The nanobody in this study covered a mostly β-strand surface of a thioesterase domain-containing protein from Bacillales, where hydrophobic side chains lay beside polar ones. Measured binding data play no part here; every structure and outcome was computed.

Target sequence: MEPKNAVSPQFQHLMERARNTFWEYLGCEIVEAAADKVVVRLVAQQHHLNLIGIVHGGVTSSMLDNAMGVVLMLARPDDKIVTTNLNVQFVAPMQPGELYVTAEIVHQSRKMLTAIGRVTDAEGRLGTFGTGTFRVI

Starting nanobody: QVQLQESGGGLVQAGGSLRLSCAASGSISSANLMGWYRQAPGKEREFVAAITYRGITIYADSVKGRFTISRDNAKNTVYLQMNSLKPEDTAVYYCAVIDLESGNYRYWGQGTQVTVSS

Backbone model:
């Protein structure tokens, strides 16, 4: 599935900034982007698994932080935004394969932004969700 | 400080419906997440559903399609409409709220018993 906003200057700039970063190393790909929502795909492979063979909690946590950061950066293209708090709920184990994180903006003020995200498998089953607080610096 | 008051639990036959309510009082910002967790005897507390101030919803797979979470922002009240109830839905249901502007601290209600008989 290809991004819907491929011609947007902000989207193209973000994709260029993602090269050679943790975003790319982890294997993240934006598959949907809208004004206050993004969907990011990651194909979980062997190197994403923990010692018992399920998707590492750090991977799904990283997907959450990545997707929340992107949705906020698209909403605030002239601001530098950093994570100040990430709360993660691991509600079911996740198996290797296609994972999707959906991140949505909860609230914006001048210096403080909040978002929510959820990580599902290809069948839409919830494994992880989280909330995040971000600050403009 | 936030205080949560739950209501609406009870005994119902399988296939029936119940509606839970939870009113939040105290100092809570509009940047909040309200939701429901449940705990059956001998099991760990598990996530059921959550809703943001803007109406973004999240559901556990086990209740998706049967339960509907909603909220009334003027009353700071969250609701859980539970349809097509099964014996495995029997649990104490806990209301929870997270104020995202107050460091993501989670406040818990006292719980309300839901019992689904066959």

Numbering runs sequentially along each chain, without an antibody scheme, and all mutations were in the binder. Initially, its CDR2 lay over target V106 and I116, its CDR3 reached target N85, N87 and T131, and its framework met target Q89, V91, L126 and F129.

## Design 1

R54N+R106L gave a far better predicted binder than the start and was carried forward. In CDR2, R54 had formed a salt bridge with target D36; the shorter N54 gave this up but hydrogen-bonded to the backbone of target V106 as well as I105. In CDR3, L106 lost the arginine's bonds to target N87 and Q89, while binder G103 and N104 gained backbone bonds to target N85 and N87. The loop may have settled closer to that strand, though neither mutation was tested alone.

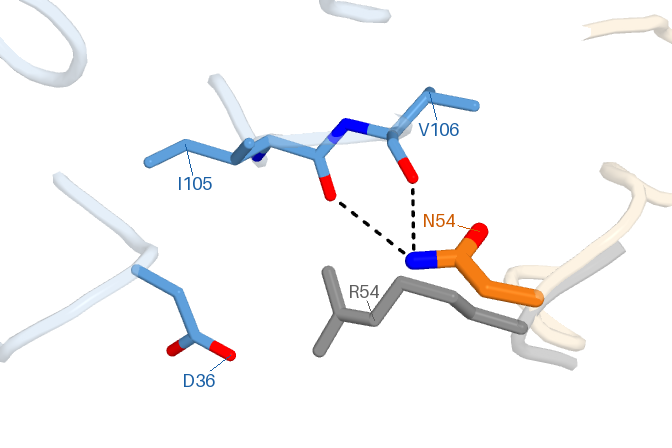
R54N near target D36, I105 and V106, with the old side chain gray, the new one orange and target residues blue. The close-ups each come from a single predicted structure, whose polar contacts are dashed; the text follows the consensus of the predictions, so the two can differ.

## Design 2

With A31S+N104G, predicted binding was about the same, and design 1 stayed the best so far. S31 in CDR1 hydrogen-bonded to target T114, where alanine had only packed. G104 lost the asparagine's bonds to target N85, N87 and T131, so either these were dispensable or the serine compensated.

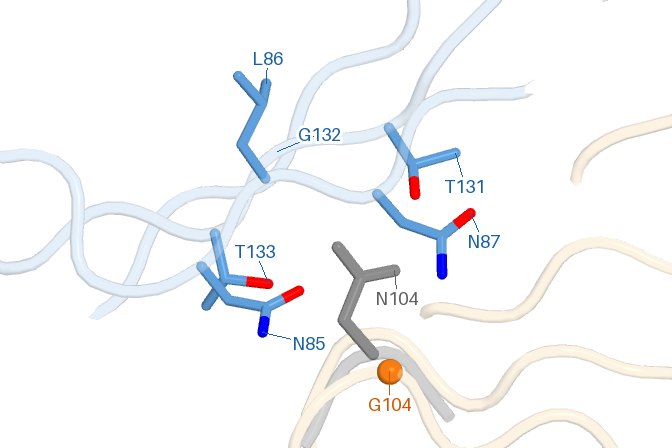
N104G beside target N85, N87 and T131.

## Design 3

I98Y+N104Q was expected to be a weaker binder than design 1. In CDR3, Y98 gained a hydrogen bond to target N87, which isoleucine had only grazed. The longer Q104 bonded to target T133 instead of N85, N87 and T131, and binder G103 lost its backbone bond. The added bulk may have displaced the loop.

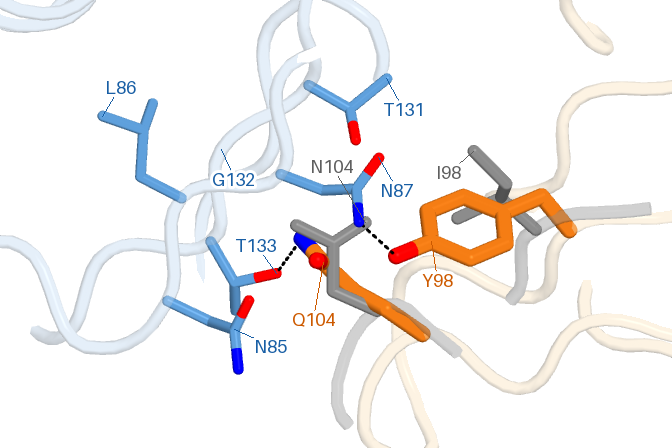
I98Y and N104Q near target N85, N87, T131 and T133.

## Design 4

N54R+L100F produced a far poorer predicted binder. No reliable pose emerged, so its contacts could not be read. L100 in CDR3 had packed against target T114 and T131, where a rigid ring might fit badly, but the returning arginine could also have been responsible.

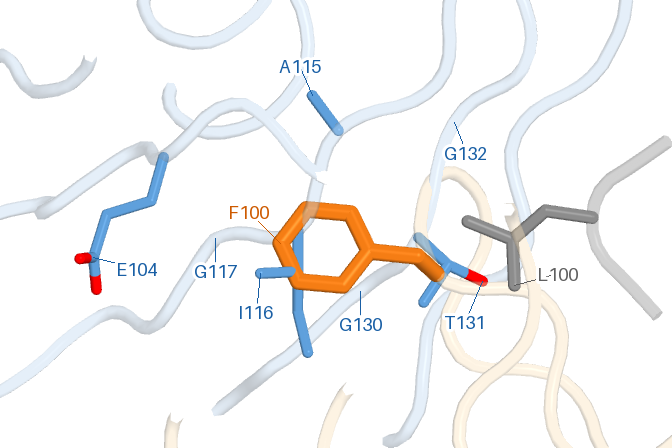
L100F laid onto the earlier pose, near target A115, I116 and T131.

## Design 5

A31S+G103A+N104Q was also expected to be a much weaker binder, and its placement was uncertain. S31 had been tolerated in design 2, which cast suspicion on the CDR3 pair. Alanine may have restricted the backbone shape that let G103 bond to target N85.

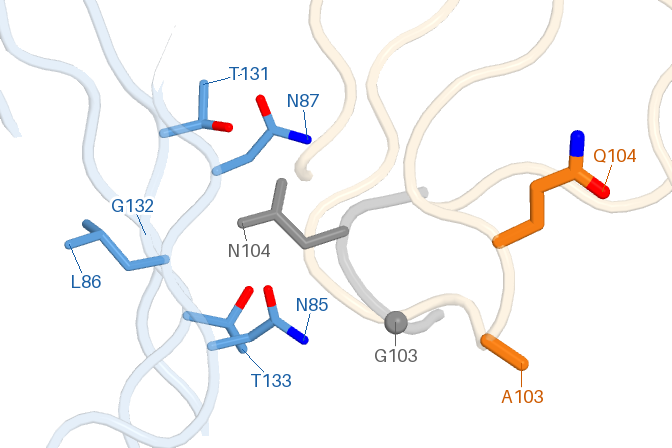
G103A and N104Q laid onto the earlier pose, near target N85, N87 and T131.

## Design 6

N54D+L100D+G103N made a far poorer predicted binder, with no dependable pose. Unlike asparagine, aspartate cannot normally donate a side-chain hydrogen bond to the target backbone, and D100 put a charge where leucine had packed. Either change, or the loss of glycine, could have been costly.

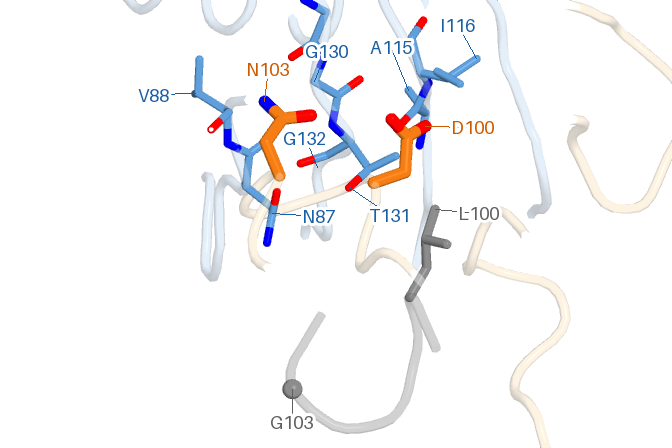
L100D and G103N laid onto the earlier pose, near target N87, I116 and T131.

## Design 7

A31L+L100M was a better predicted binder than design 1 and became the best design so far. L31 kept contact with target H107 but not T114. M100 packed on target V106 and T131, rather than T114 and T131, and retained the backbone bond to T133. Binder Y53 newly engaged target V106 and H107, and binder L33 reached target T131. Flexible methionine may have helped the loops pack together, outweighing lost hydrogen bonds from binder N54 and E101.

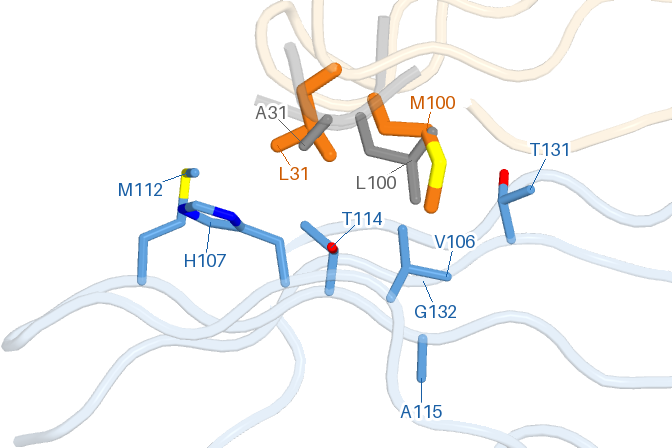
A31L and L100M among target V106, H107, T114 and T131.

## Design 8

L31R+E101Q was expected to be a far weaker binder than design 7, and it docked differently. R31 left target H107 to bond with Q89, while Q101 in CDR3 left target M112 for N50, G57 and F90. Both mutations made the binder more positive, which may have disfavored the original placement.

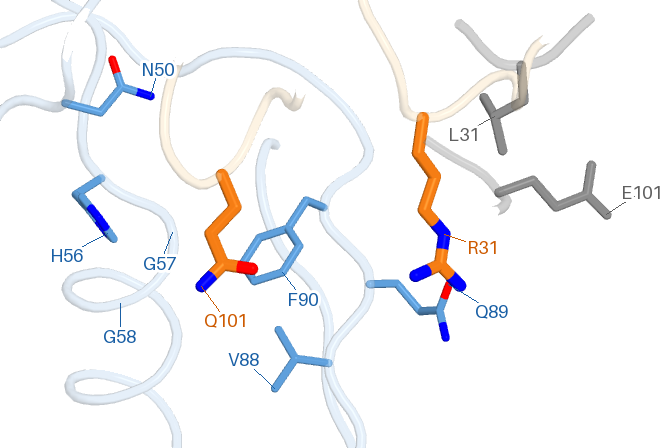
L31R and E101Q, with the old binder laid onto the new pose, near target N50, G57, Q89 and F90.

## Design 9

M100L+N104D yielded a much poorer predicted binder. L100 lost contact with target V106 and the backbone bond to T133. D104 only brushed target N85 and N87, without the asparagine's bonds to N87, T131 and T133. Since glycine had been tolerated here, an unpartnered charge may have mattered more than the missing bonds.

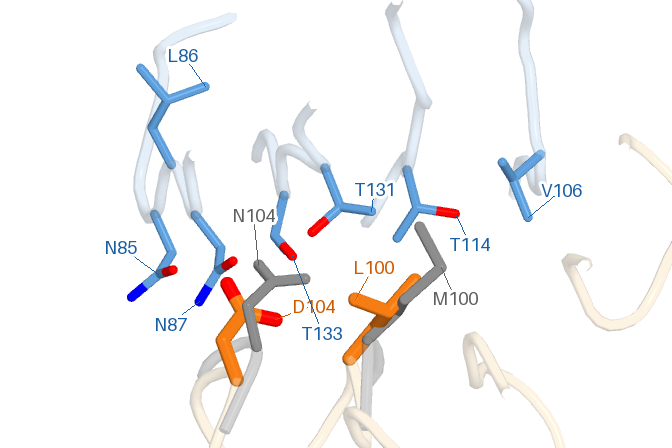
M100L and N104D near target N87, V106, T131 and T133.

## Design 10

L31A+I98T left predicted binding essentially unchanged, so design 7 remained the reference. Alanine still packed on target H107, and T98, like isoleucine, hardly met target T131. Binder Y53 lost its bond to target H107, while binder N54 regained one to the backbone of target I105. Neither larger side chain appeared essential.

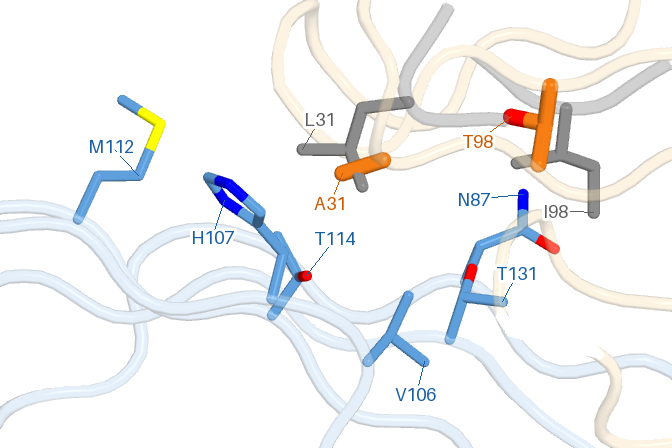
L31A and I98T near target N87, H107 and T131.

## Design 11

T57Y+I98T was a far poorer predicted binder. Position 57 in CDR2 had no lasting target contact before or after, and T98 remained marginal. Binder G103 lost its backbone bond to target N85, but the contacts explained little of so large a drop.

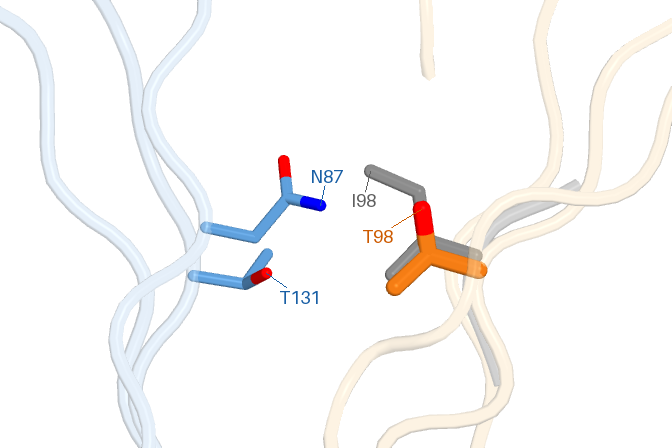
I98T beside target N87 and T131.

## Design 12

A much weaker binder was expected from I58V+G103F. In CDR2, the shorter V58 still touched target L126 and F129 but no longer I116, which binder L33 also lost. F103 kept the backbone bond to target N85. Thinner hydrophobic packing was a plausible cause, although the new ring could have contributed.

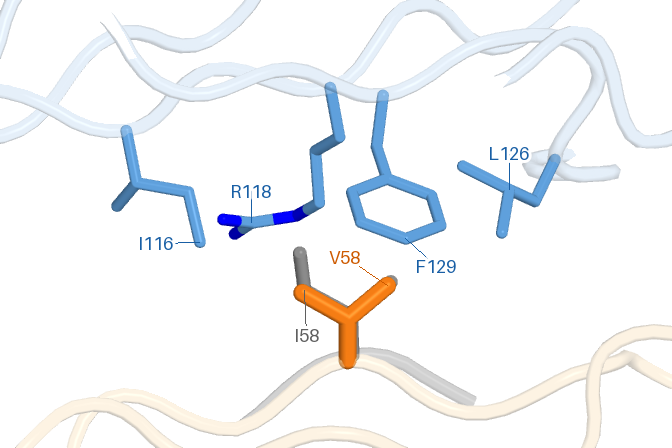
I58V against target I116, L126 and F129.

## Design 13

N54Q+I98T+M100L gave a far poorer predicted binder, even though Q54 bonded to the backbone of both target I105 and V106. T98 made no lasting contact, L100 kept only its packing on target T131, and binder L33 and G103 lost their contacts with target T131 and N85. As in design 9, leucine seemed to support this region less well than methionine.

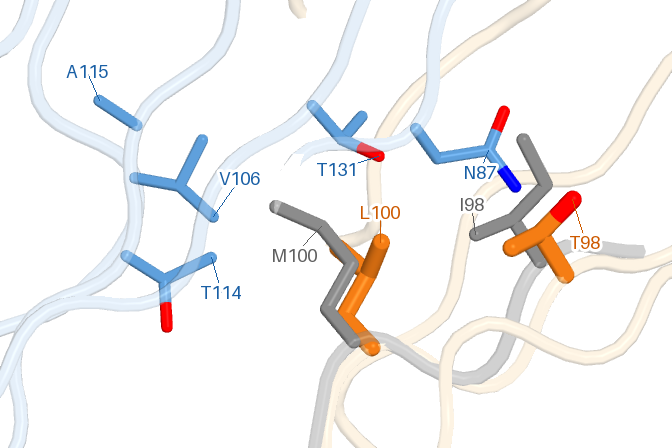
I98T and M100L near target N87, V106 and T131.

## Design 14

L31A+N54G+Y59L was expected to be a far weaker binder. G54 lost the hold on target V106, A31 slipped off target H107, and binder Y53 lost both. Position 59 in CDR2 only grazed target L126 either way. Because A31 had been tolerated in design 10, a loosened CDR2 was the likelier cause.

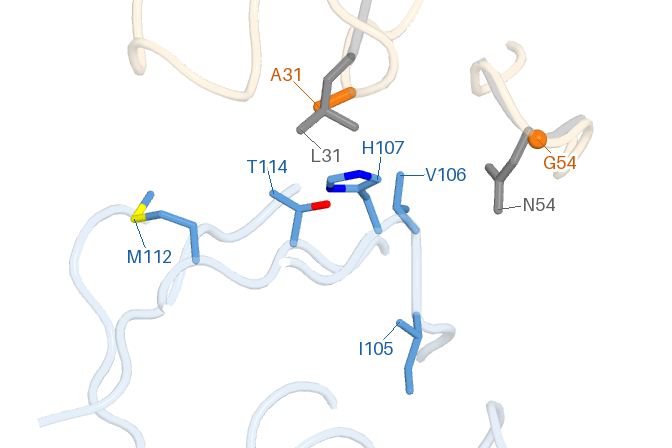
L31A and N54G near target V106, H107 and T114.

## Design 15

N54Q+L106Q was a poorer predicted binder than design 7. Q106 gained a hydrogen bond to target Q89, which leucine had scarcely touched. Q54 shifted its bond from the backbone of target V106 to that of I105, while binder T52 and Y53 lost their packing on V106. The longer amide may have pushed CDR2 outward.

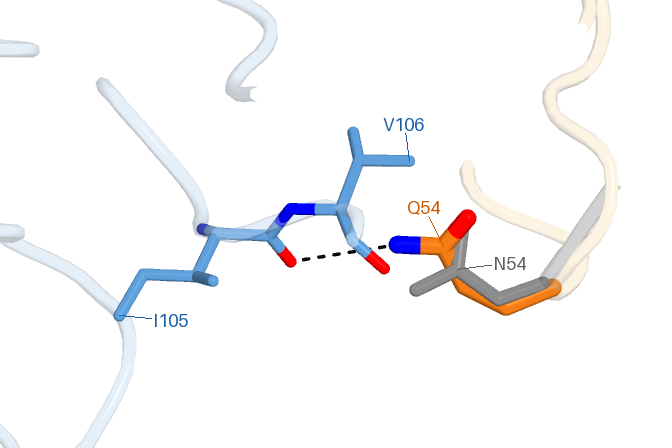
N54Q beside target I105 and V106.

## Design 16

L31V+T57Y+Y105K was expected to be a stronger binder and replaced design 7 as the best so far. V31 packed on target H107 as leucine had, and binder N104 regained packing on target N85. Neither position 57 nor CDR3 position 105 held a target contact before or after, so the gain was largely unexplained. T57Y had also appeared in design 11, with the opposite outcome.

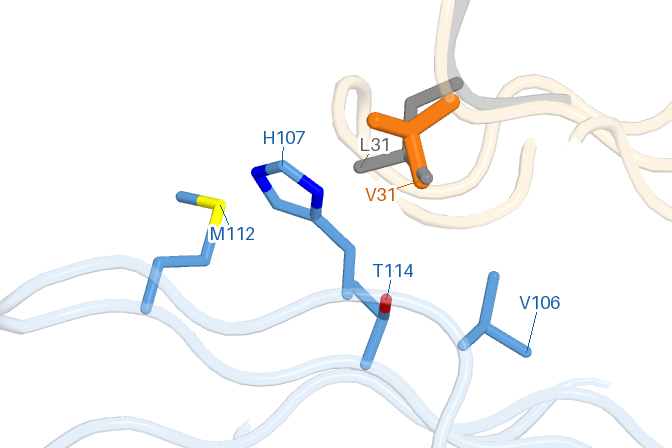
L31V near target V106, H107, M112 and T114.

## Design 17

N54R+M100F was a far poorer predicted binder than design 16. R54 still packed on target V106 but lost the bond to its backbone. F100 touched target V106, T114 and T131, as methionine had, yet lacked the backbone bond to T133. Binder L33 and N104 also lost contacts, suggesting that the bulkier residues held the loops away.

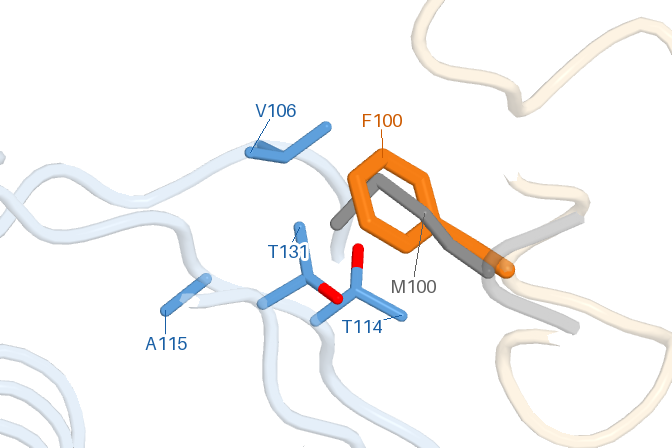
M100F among target V106, T114, A115 and T131.

## What the predictions favor

Design 16 was the best overall, a far better predicted binder than the start, with a confidently modelled interface. It carried A31V+R54N+T57Y+L100M+Y105K+R106L.

Final nanobody: QVQLQESGGGLVQAGGSLRLSCAASGSISSVNLMGWYRQAPGKEREFVAAITYNGIYIYADSVKGRFTISRDNAKNTVYLQMNSLKPEDTAVYYCAVIDMESGNKLYWGQGTQVTVSS

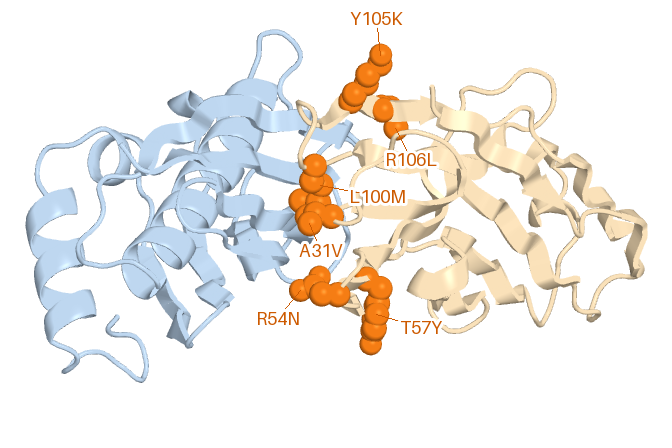
The final complex, with the target pale blue, the binder pale orange and side chains that differ from the start as orange spheres.

The predictions favored hydrophobic cover for target I116, L126 and F129, supplied by binder L33, F47, I56 and I58, with binder Y37 bonding to target Q89. Of these binder positions, only 58 was varied. Around target V106 and H107, they favored a compact amide at binder position 54 to bond with the backbone, tyrosine at 53, and a modest nonpolar residue at 31. In CDR3, they favored flexible methionine at 100 against target V106, T114 and T131, followed by G103 and N104 along target N85 and N87, although glycine at 104 was tolerated once.

Because mutations always came in groups, the warnings remain inferences. The predictions argued against arginine at binder position 31, replacing N54 or G103, shortening I58, a ring or an acid at 100, and glutamine or aspartate at 104. A new hydrogen bond was generally not enough when the neighboring packing and backbone contacts were lost.